User: The target is the type III secretion system invasion protein IagB.

Target sequence: MKRLLLLWLLLSQGALANCWDSAGHRYHVDPYLLFAIAKVESGMNPHAVGWNRDGTRDVGLMQINSIHFPELQRAGIDEARLMSEPCTSIRVGASILSGMINVYGNNWEAVGAYNAGLKKENYPQRMVYARKVWQTYQHIKTRPAY

Starting antibody Fv: VH: QVQLQESGPGLVKPSETLSLTCTVSGFSISRYSWHWVRQAPGKGLEWLGVINGRGRAIYNTPFTSRLTISVDTSKNQFSLKLSSVTAADTAVYYCARLGIFGDAHWGQGTLVTVSS VL: EIVLTQSPDFQSVTPKEKVTITCRASQSVFEFLHWYQQKPDQSPKLLIKHASELVSGIPSRFSGSGSGTDFTLTINSLEAEDAATYYCQQGLSSPLTFGQGTKLEIK

The predicted pose of the binder on its target:
Amino acid sequence: MKRLLLLWLLLSQGALANCWDSAGHRYHVDPYLLFAIAKVESGMNPHAVGWNRDGTRDVGLMQINSIHFPELQRAGIDEARLMSEPCTSIRVGASILSGMINVYGNNWEAVGAYNAGLKKENYPQRMVYARKVWQTYQHIKTRPAY
Amino acid sequence: QVQLQESGPGLVKPSETLSLTCTVSGFSISRYSWHWVRQAPGKGLEWLGVINGRGRAIYNTPFTSRLTISVDTSKNQFSLKLSSVTAADTAVYYCARLGIFGDAHWGQGTLVTVSS
Amino acid sequence: EIVLTQSPDFQSVTPKEKVTITCRASQSVFEFLHWYQQKPDQSPKLLIKHASELVSGIPSRFSGSGSGTDFTLTINSLEAEDAATYYCQQGLSSPLTFGQGTKLEIK
Repeated sequence: MKRLLLLWLLLSQGALANCWDSAGHRYHVDPYLLFAIAKVESGMNPHAVGWNRDGTRDVGLMQINSIHFPELQRAGIDEARLMSEPCTSIRVGASILSGMINVYGNNWEAVGAYNAGLKKENYPQRMVYARKVWQTYQHIKTRPAY
Repeated sequence: QVQLQESGPGLVKPSETLSLTCTVSGFSISRYSWHWVRQAPGKGLEWLGVINGRGRAIYNTPFTSRLTISVDTSKNQFSLKLSSVTAADTAVYYCARLGIFGDAHWGQGTLVTVSS
Repeated sequence: EIVLTQSPDFQSVTPKEKVTITCRASQSVFEFLHWYQQKPDQSPKLLIKHASELVSGIPSRFSGSGSGTDFTLTINSLEAEDAATYYCQQGLSSPLTFGQGTKLEIK
């Protein structure tokens, strides 16, 4: 009984841990950066929902904005999957971050763009977000929680 | 442990193309972004550009018309080609992984001389 | 492009003395500034990351401070092996840029 429960817990943790590495490999992004972004975005809550002033919402572990939902639905990924499948949320978030890196390069402005987008006037918001991710990474690197 | 090694000709004639390859070992090139940096004799460090494992590159502005960076994931290598070189392109060329979280790994550097 | 200006360009120093090198950015780079040491015929070696974080394996006599536009690298008790050129580098935006360098020599 205890041995089976312990094995089940270890398998669950190992499966999620593989998703950071596989998404990072697939989209050519640092898995630790993805983990830091998830911590900032949702506090590691796969069911998080945030509401934006423009009527959009951010959904799941990686807080995927609803503006992406039409494209994701064409790929077979609906809002329910983003919330019920944390690895799907991680993979979609990695794809978005990869797009920002394609525009800005592998630097902290690209990280800021994950949240604040590409508009020139959003530079201050990109910097605020980038610093938040960096501060979160400093905290988690001594105690990895996944 | 990550290791980077530059290779290529040390002498290139003016107007020709400088071509270098960086071989990465100990780490999959497809996971991160990879940089080229050069240093002219007695001068400072100059960033040339970066490429990700997908082959998307960003170049420093003065080089956008002459510089191509490419990646070959099957060989775990990335490469630099600089066309129409002059004596001003004489430098030590470094390949590097410059991680945003402060992991930095540099090749040993290779001197390329542009001379007739 | 973010220009990094170091001061001084050159300094001749006596062992055991405190050395201060500054780096000024043309616009805020927040904490995203790094310090490298480069000895003749060697690759750059990272000393300090994100303004003040000492890299593992670097002697504790090295420290960094600053945020925004003004940054300082400090060597509290200079050793002969510290003779080198030092560069600051910003990691905020492309193009990534380096300071012009500060050369330290031992008297």

Model: Every structure and outcome discussed here is a computed prediction, not a measurement.

User: With each chain numbered sequentially, heavy R31 forms a salt bridge with target D21, and heavy N52 hydrogen-bonds to target N102. What happens with heavy R to G at position 31 plus N to D at position 52?

Model: The pair brings a large predicted loss, so the starting design remains the running best. No reliable bound arrangement emerges. Removing a positive charge and adding a negative one may suit this surface poorly, but neither replacement can be singled out.

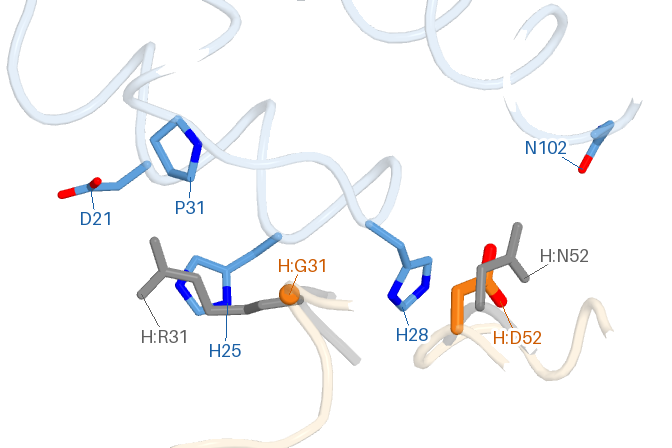
Heavy R to G at position 31 and N to D at position 52, with old side chains gray, new ones orange, and target residues including D21 and N102 blue. The close-ups each come from a single predicted structure, whose polar contacts are dashed; the description keeps to bonds found in a majority of the models.

User: Heavy F101, in CDR-H3, rests against target L33, W108 and Y137. What about F to L at position 101?

Model: The predicted gain is large, and this variant becomes the running best. Leucine keeps those contacts and adds target D30 and Y32. Nearby, heavy L98 gains a backbone hydrogen bond to target N106 and heavy I100 reaches target V111, though heavy D103 approaches the like-charged target D30. A smaller, branched side chain probably fits this mostly hydrophobic patch better than a flat ring, letting the loop settle.

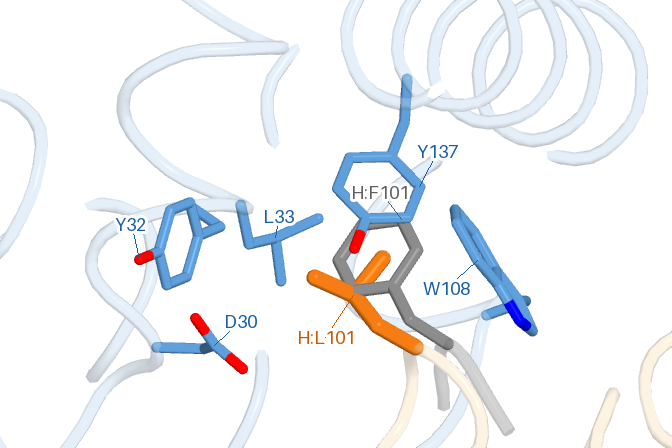
Heavy F to L at position 101, among target D30, Y32, L33, W108 and Y137.

User: Light E31 makes a salt bridge with target R131 and touches target W134. How does E to M at position 31 fare?

Model: It gives a predicted loss and is dropped. Methionine still touches W134 but cannot pair with R131, which suggests that the charge matters.

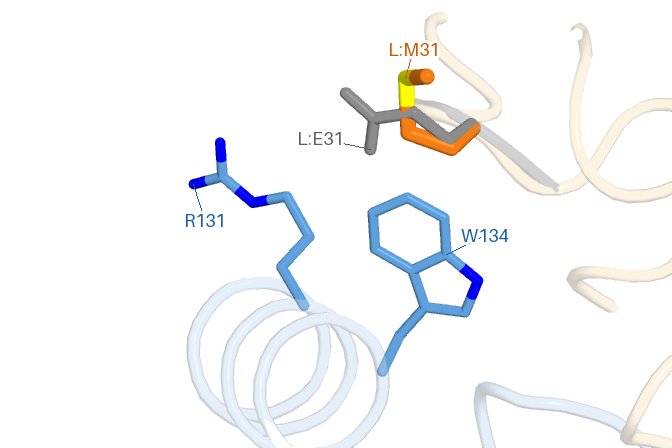
Light E to M at position 31, beside target R131 and W134.

User: And heavy S to G at position 30, where the backbone hydrogen-bonds to target H28?

Model: Predicted binding is essentially unchanged, and the running best keeps serine. Glycine makes the same backbone bond, so the side chain seems to add little.

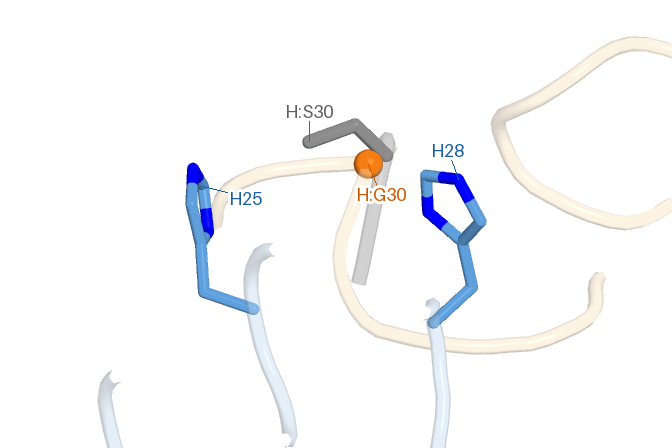
Heavy S to G at position 30, near target H25 and H28.

User: Light S94, in CDR-L3, hydrogen-bonds to target N107 and the backbone of target Y104. What does S to T at position 94 do?

Model: A loss is predicted, so serine stays. Threonine only grazes those residues, and some heavy-chain contacts vanish, including the salt bridge to target D21. The extra methyl group may keep the hydroxyl from reaching its partners.

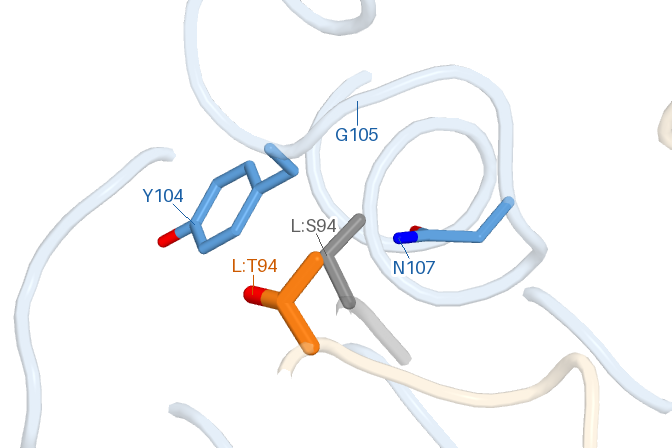
Light S to T at position 94, with target Y104, G105 and N107.

User: Heavy R56 lies against target N102. What follows from R to V at position 56?

Model: The prediction holds about level, and the replacement is not kept. Valine also touches N102, a contact that apparently needs neither length nor charge.

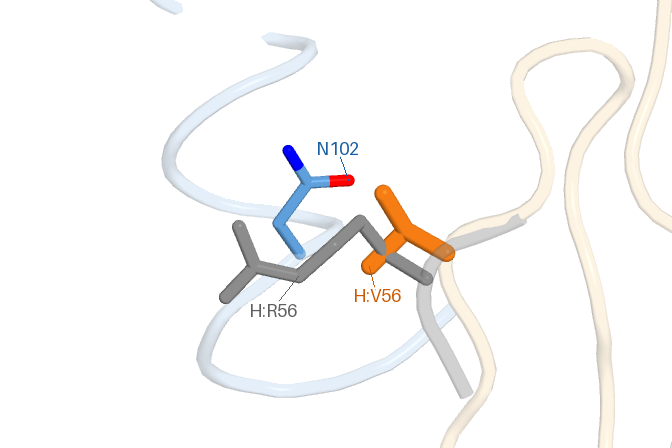
Heavy R to V at position 56, next to target N102.

User: Heavy I100 contacts target L33, N106, N107, W108 and V111, with a backbone hydrogen bond to W108. How about I to N at position 100?

Model: That variant is set aside with a large predicted loss. Asparagine keeps the backbone bond, touches N106 and bonds to its backbone, but gives up the other packing. The salt bridge to target D21 also goes. The new polar bond seems a poor trade for nonpolar contact.

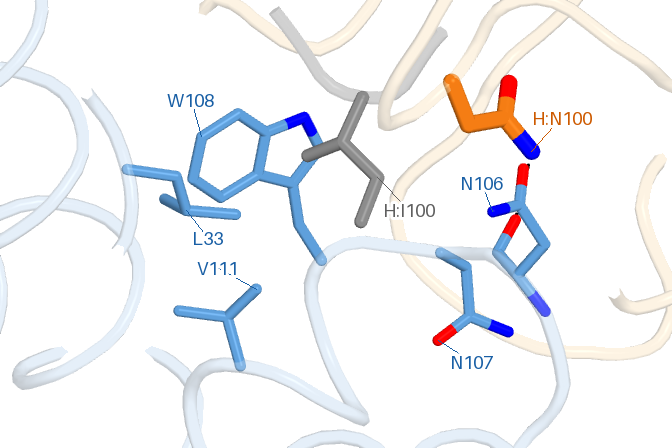
Heavy I to N at position 100, among target L33, N106, N107, W108 and V111.

User: Heavy L101 sits against target D30, Y32, L33, W108 and Y137. What comes of L to Y at position 101?

Model: A large predicted loss leaves leucine in place. Tyrosine touches target D30, L33 and Y137 but misses Y32 and W108, and heavy L98 loses its bond to target N106. As with phenylalanine, the ring appears to fit less well.

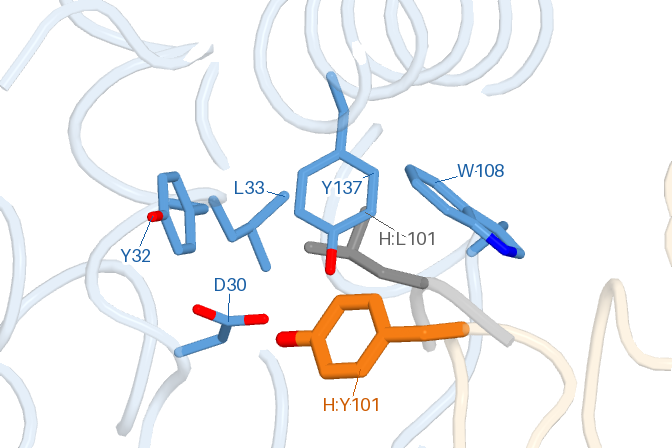
Heavy L to Y at position 101, with target D30, Y32, L33, W108 and Y137.

User: Heavy Y32 touches target V29 and D30, while light G91 bonds backbone to backbone with target W108. What about heavy Y to R at position 32 together with light G to D at position 91?

Model: Together they yield a predicted gain, and both enter the running best. Arginine lies against D30 and forms a salt bridge with it, while aspartate keeps the backbone bond. Some contacts lapse, including heavy I100 with target V111. The salt bridge is a plausible contributor, but neither replacement is tested alone.

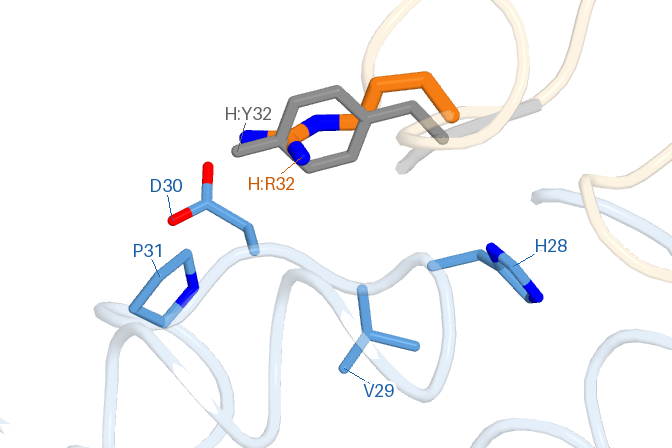
Heavy Y to R at position 32, near target H28, V29, D30 and P31.

User: Heavy I100 now touches target N106, N107 and W108, still with its backbone bond. How does I to E at position 100 turn out?

Model: The predicted loss is large, and isoleucine stays. The complex cannot be modelled with confidence, so there are no contacts to interpret. Taken with the asparagine variant, this suggests a preference for a nonpolar side chain.

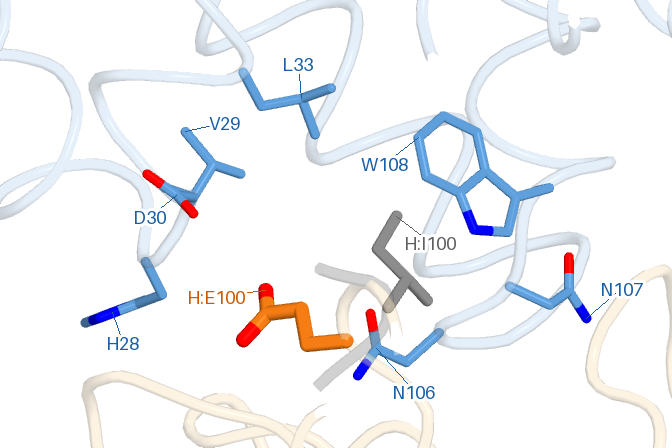
Heavy I to E at position 100, with target residues including D30, L33, N106 and W108.

User: Heavy G53 only brushes target H28, and heavy L101 contacts target D30, L33, W108 and Y137. What if G to S at position 53 accompanies L to D at position 101?

Model: Neither is kept, as the variant shows a large predicted loss. Serine rests against H28. Aspartate retains Y137 and pairs with target K141, but loses L33 and W108 and sits near the negative D30, whose salt bridge with heavy R32 breaks. Repulsion and lost packing are likely causes, though serine's share is unknown.

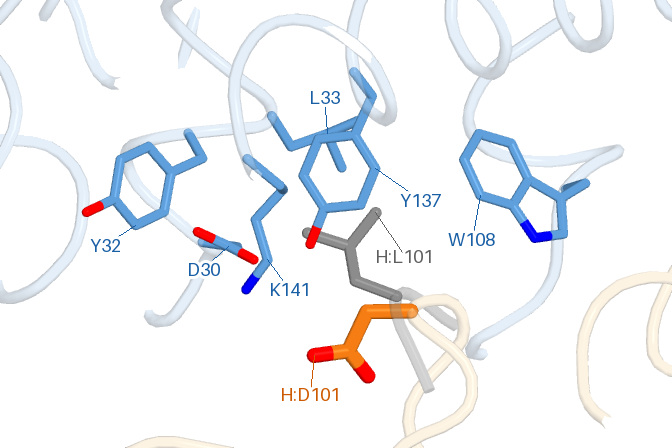
Heavy L to D at position 101, with target residues including D30, Y137 and K141.

User: What about heavy R to L at position 56, where arginine touches target N102?

Model: No real change is predicted, so arginine remains. Leucine keeps the contact as valine does, pointing to a tolerant position.

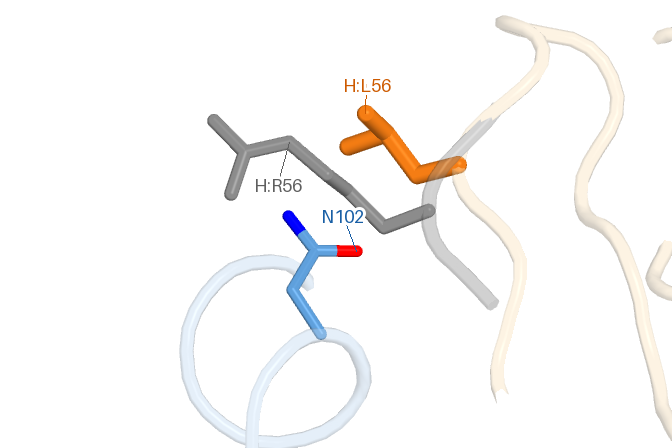
Heavy R to L at position 56, beside target N102.

User: Heavy N52, in CDR-H2, hydrogen-bonds to target N102. What is the effect of N to Q at position 52?

Model: A predicted gain makes this the running best. Glutamine keeps that bond, adds one to target S98, and meets target H28 and I101. Heavy S28 also bonds to target H25, and the heavy R31 backbone to that of target V29. The extra methylene probably lets the amide reach more partners.

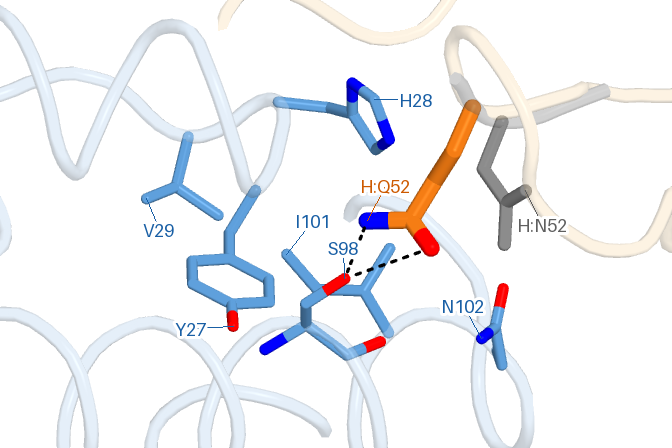
Heavy N to Q at position 52, with target residues including H28, S98, I101 and N102.

User: Heavy L101 touches target D30, Y32, L33, W108 and Y137, and light S93 hydrogen-bonds to target E109. How do heavy L to K at position 101 and light S to P at position 93 fare together?

Model: They produce a large predicted loss and are discarded. Lysine forms a salt bridge with D30 but keeps only Y137 of the remaining partners. Proline touches E109 without the hydrogen bond, and heavy-chain contacts with target D21 and H25 disappear. Lost hydrophobic packing may outweigh the new charge pair, although proline could contribute too.

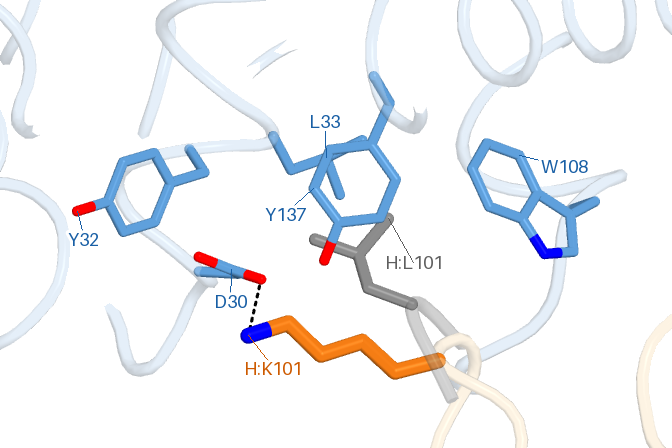
Heavy L to K at position 101, among target D30, Y32, L33, W108 and Y137.

User: Heavy G53 hardly reaches target H28, while light H50 lies against target W134 and hydrogen-bonds to it. What about heavy G to N at position 53 with light H to G at position 50?

Model: The running best stands, because this pair gives a large predicted loss. Asparagine touches H28 and bonds to target S98, and heavy R54 and R56 gain hydrogen bonds. However, glycine nearly loses W134, and heavy-chain bonds to target D21, H25 and V29 go. Removing the histidine ring, shifting the heavy loops, or both could be responsible.

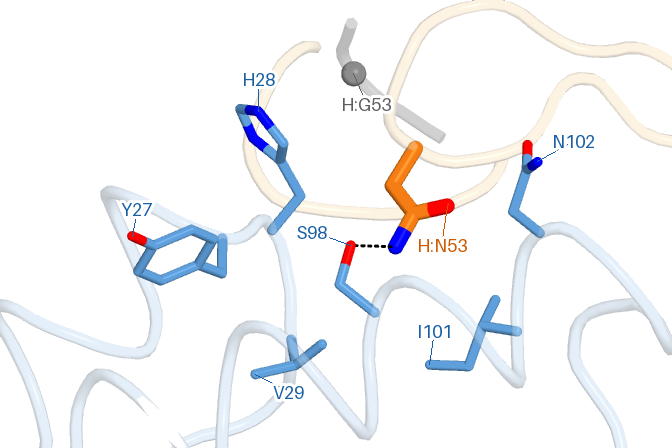
Heavy G to N at position 53, with target residues including H28, S98 and N102.

User: And light S to T at position 93, where serine hydrogen-bonds to target E109?

Model: Predicted binding stays about the same, and serine is retained. Threonine touches E109 without that bond, while heavy Q52 gains one to the backbone of target S98. Either the serine bond matters little or the changes offset each other.

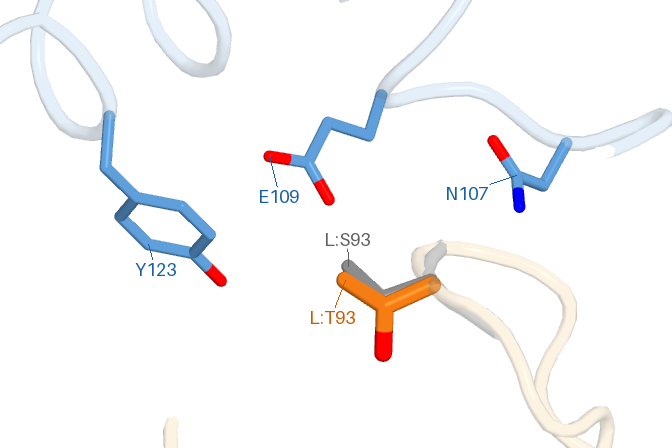
Light S to T at position 93, near target N107, E109 and Y123.

User: Which design is best overall?

Model: It is this one: VH: QVQLQESGPGLVKPSETLSLTCTVSGFSISRRSWHWVRQAPGKGLEWLGVIQGRGRAIYNTPFTSRLTISVDTSKNQFSLKLSSVTAADTAVYYCARLGILGDAHWGQGTLVTVSS VL: EIVLTQSPDFQSVTPKEKVTITCRASQSVFEFLHWYQQKPDQSPKLLIKHASELVSGIPSRFSGSGSGTDFTLTINSLEAEDAATYYCQQDLSSPLTFGQGTKLEIK

It carries heavy Y to R at position 32, N to Q at position 52 and F to L at position 101, plus light G to D at position 91. Its predicted gain over the start is large, and its interface is modelled with confidence.

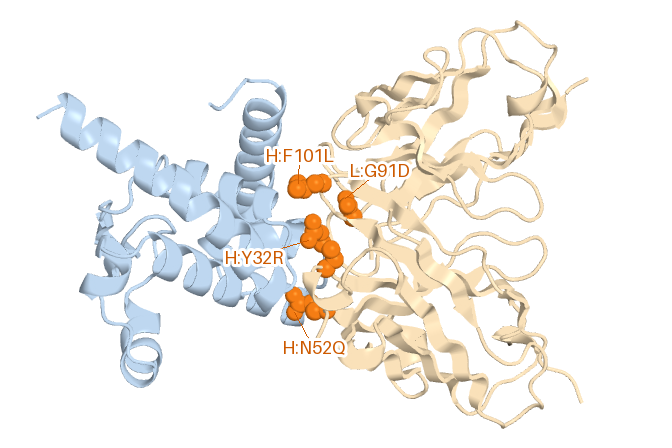
The whole final complex, with the target pale blue, the binder pale orange and side chains that differ from the start as orange spheres.

User: What does this target want from a binder?

Model: The predictions favor branched, nonpolar side chains in CDR-H3: heavy I100 against target N106 to W108, and heavy L101 against target L33, W108 and Y137. Around them, they favor polar groups of suitable reach and charge: heavy Q52 for target S98 and N102, a small light S94 for target Y104 and N107, and an acidic light E31 for target R131. Heavy R32, facing target D30, and light D91 are supported only as a pair.

Heavy positions 30 and 56 and light position 93 tolerate the single replacements tried. Heavy R31, heavy G53 and light H50 seem worth keeping, though each changes only alongside another residue. The predictions argue against aromatic rings at heavy 101, and probably charges there too, against polar or acidic side chains at heavy 100, and against extra bulk at light 94.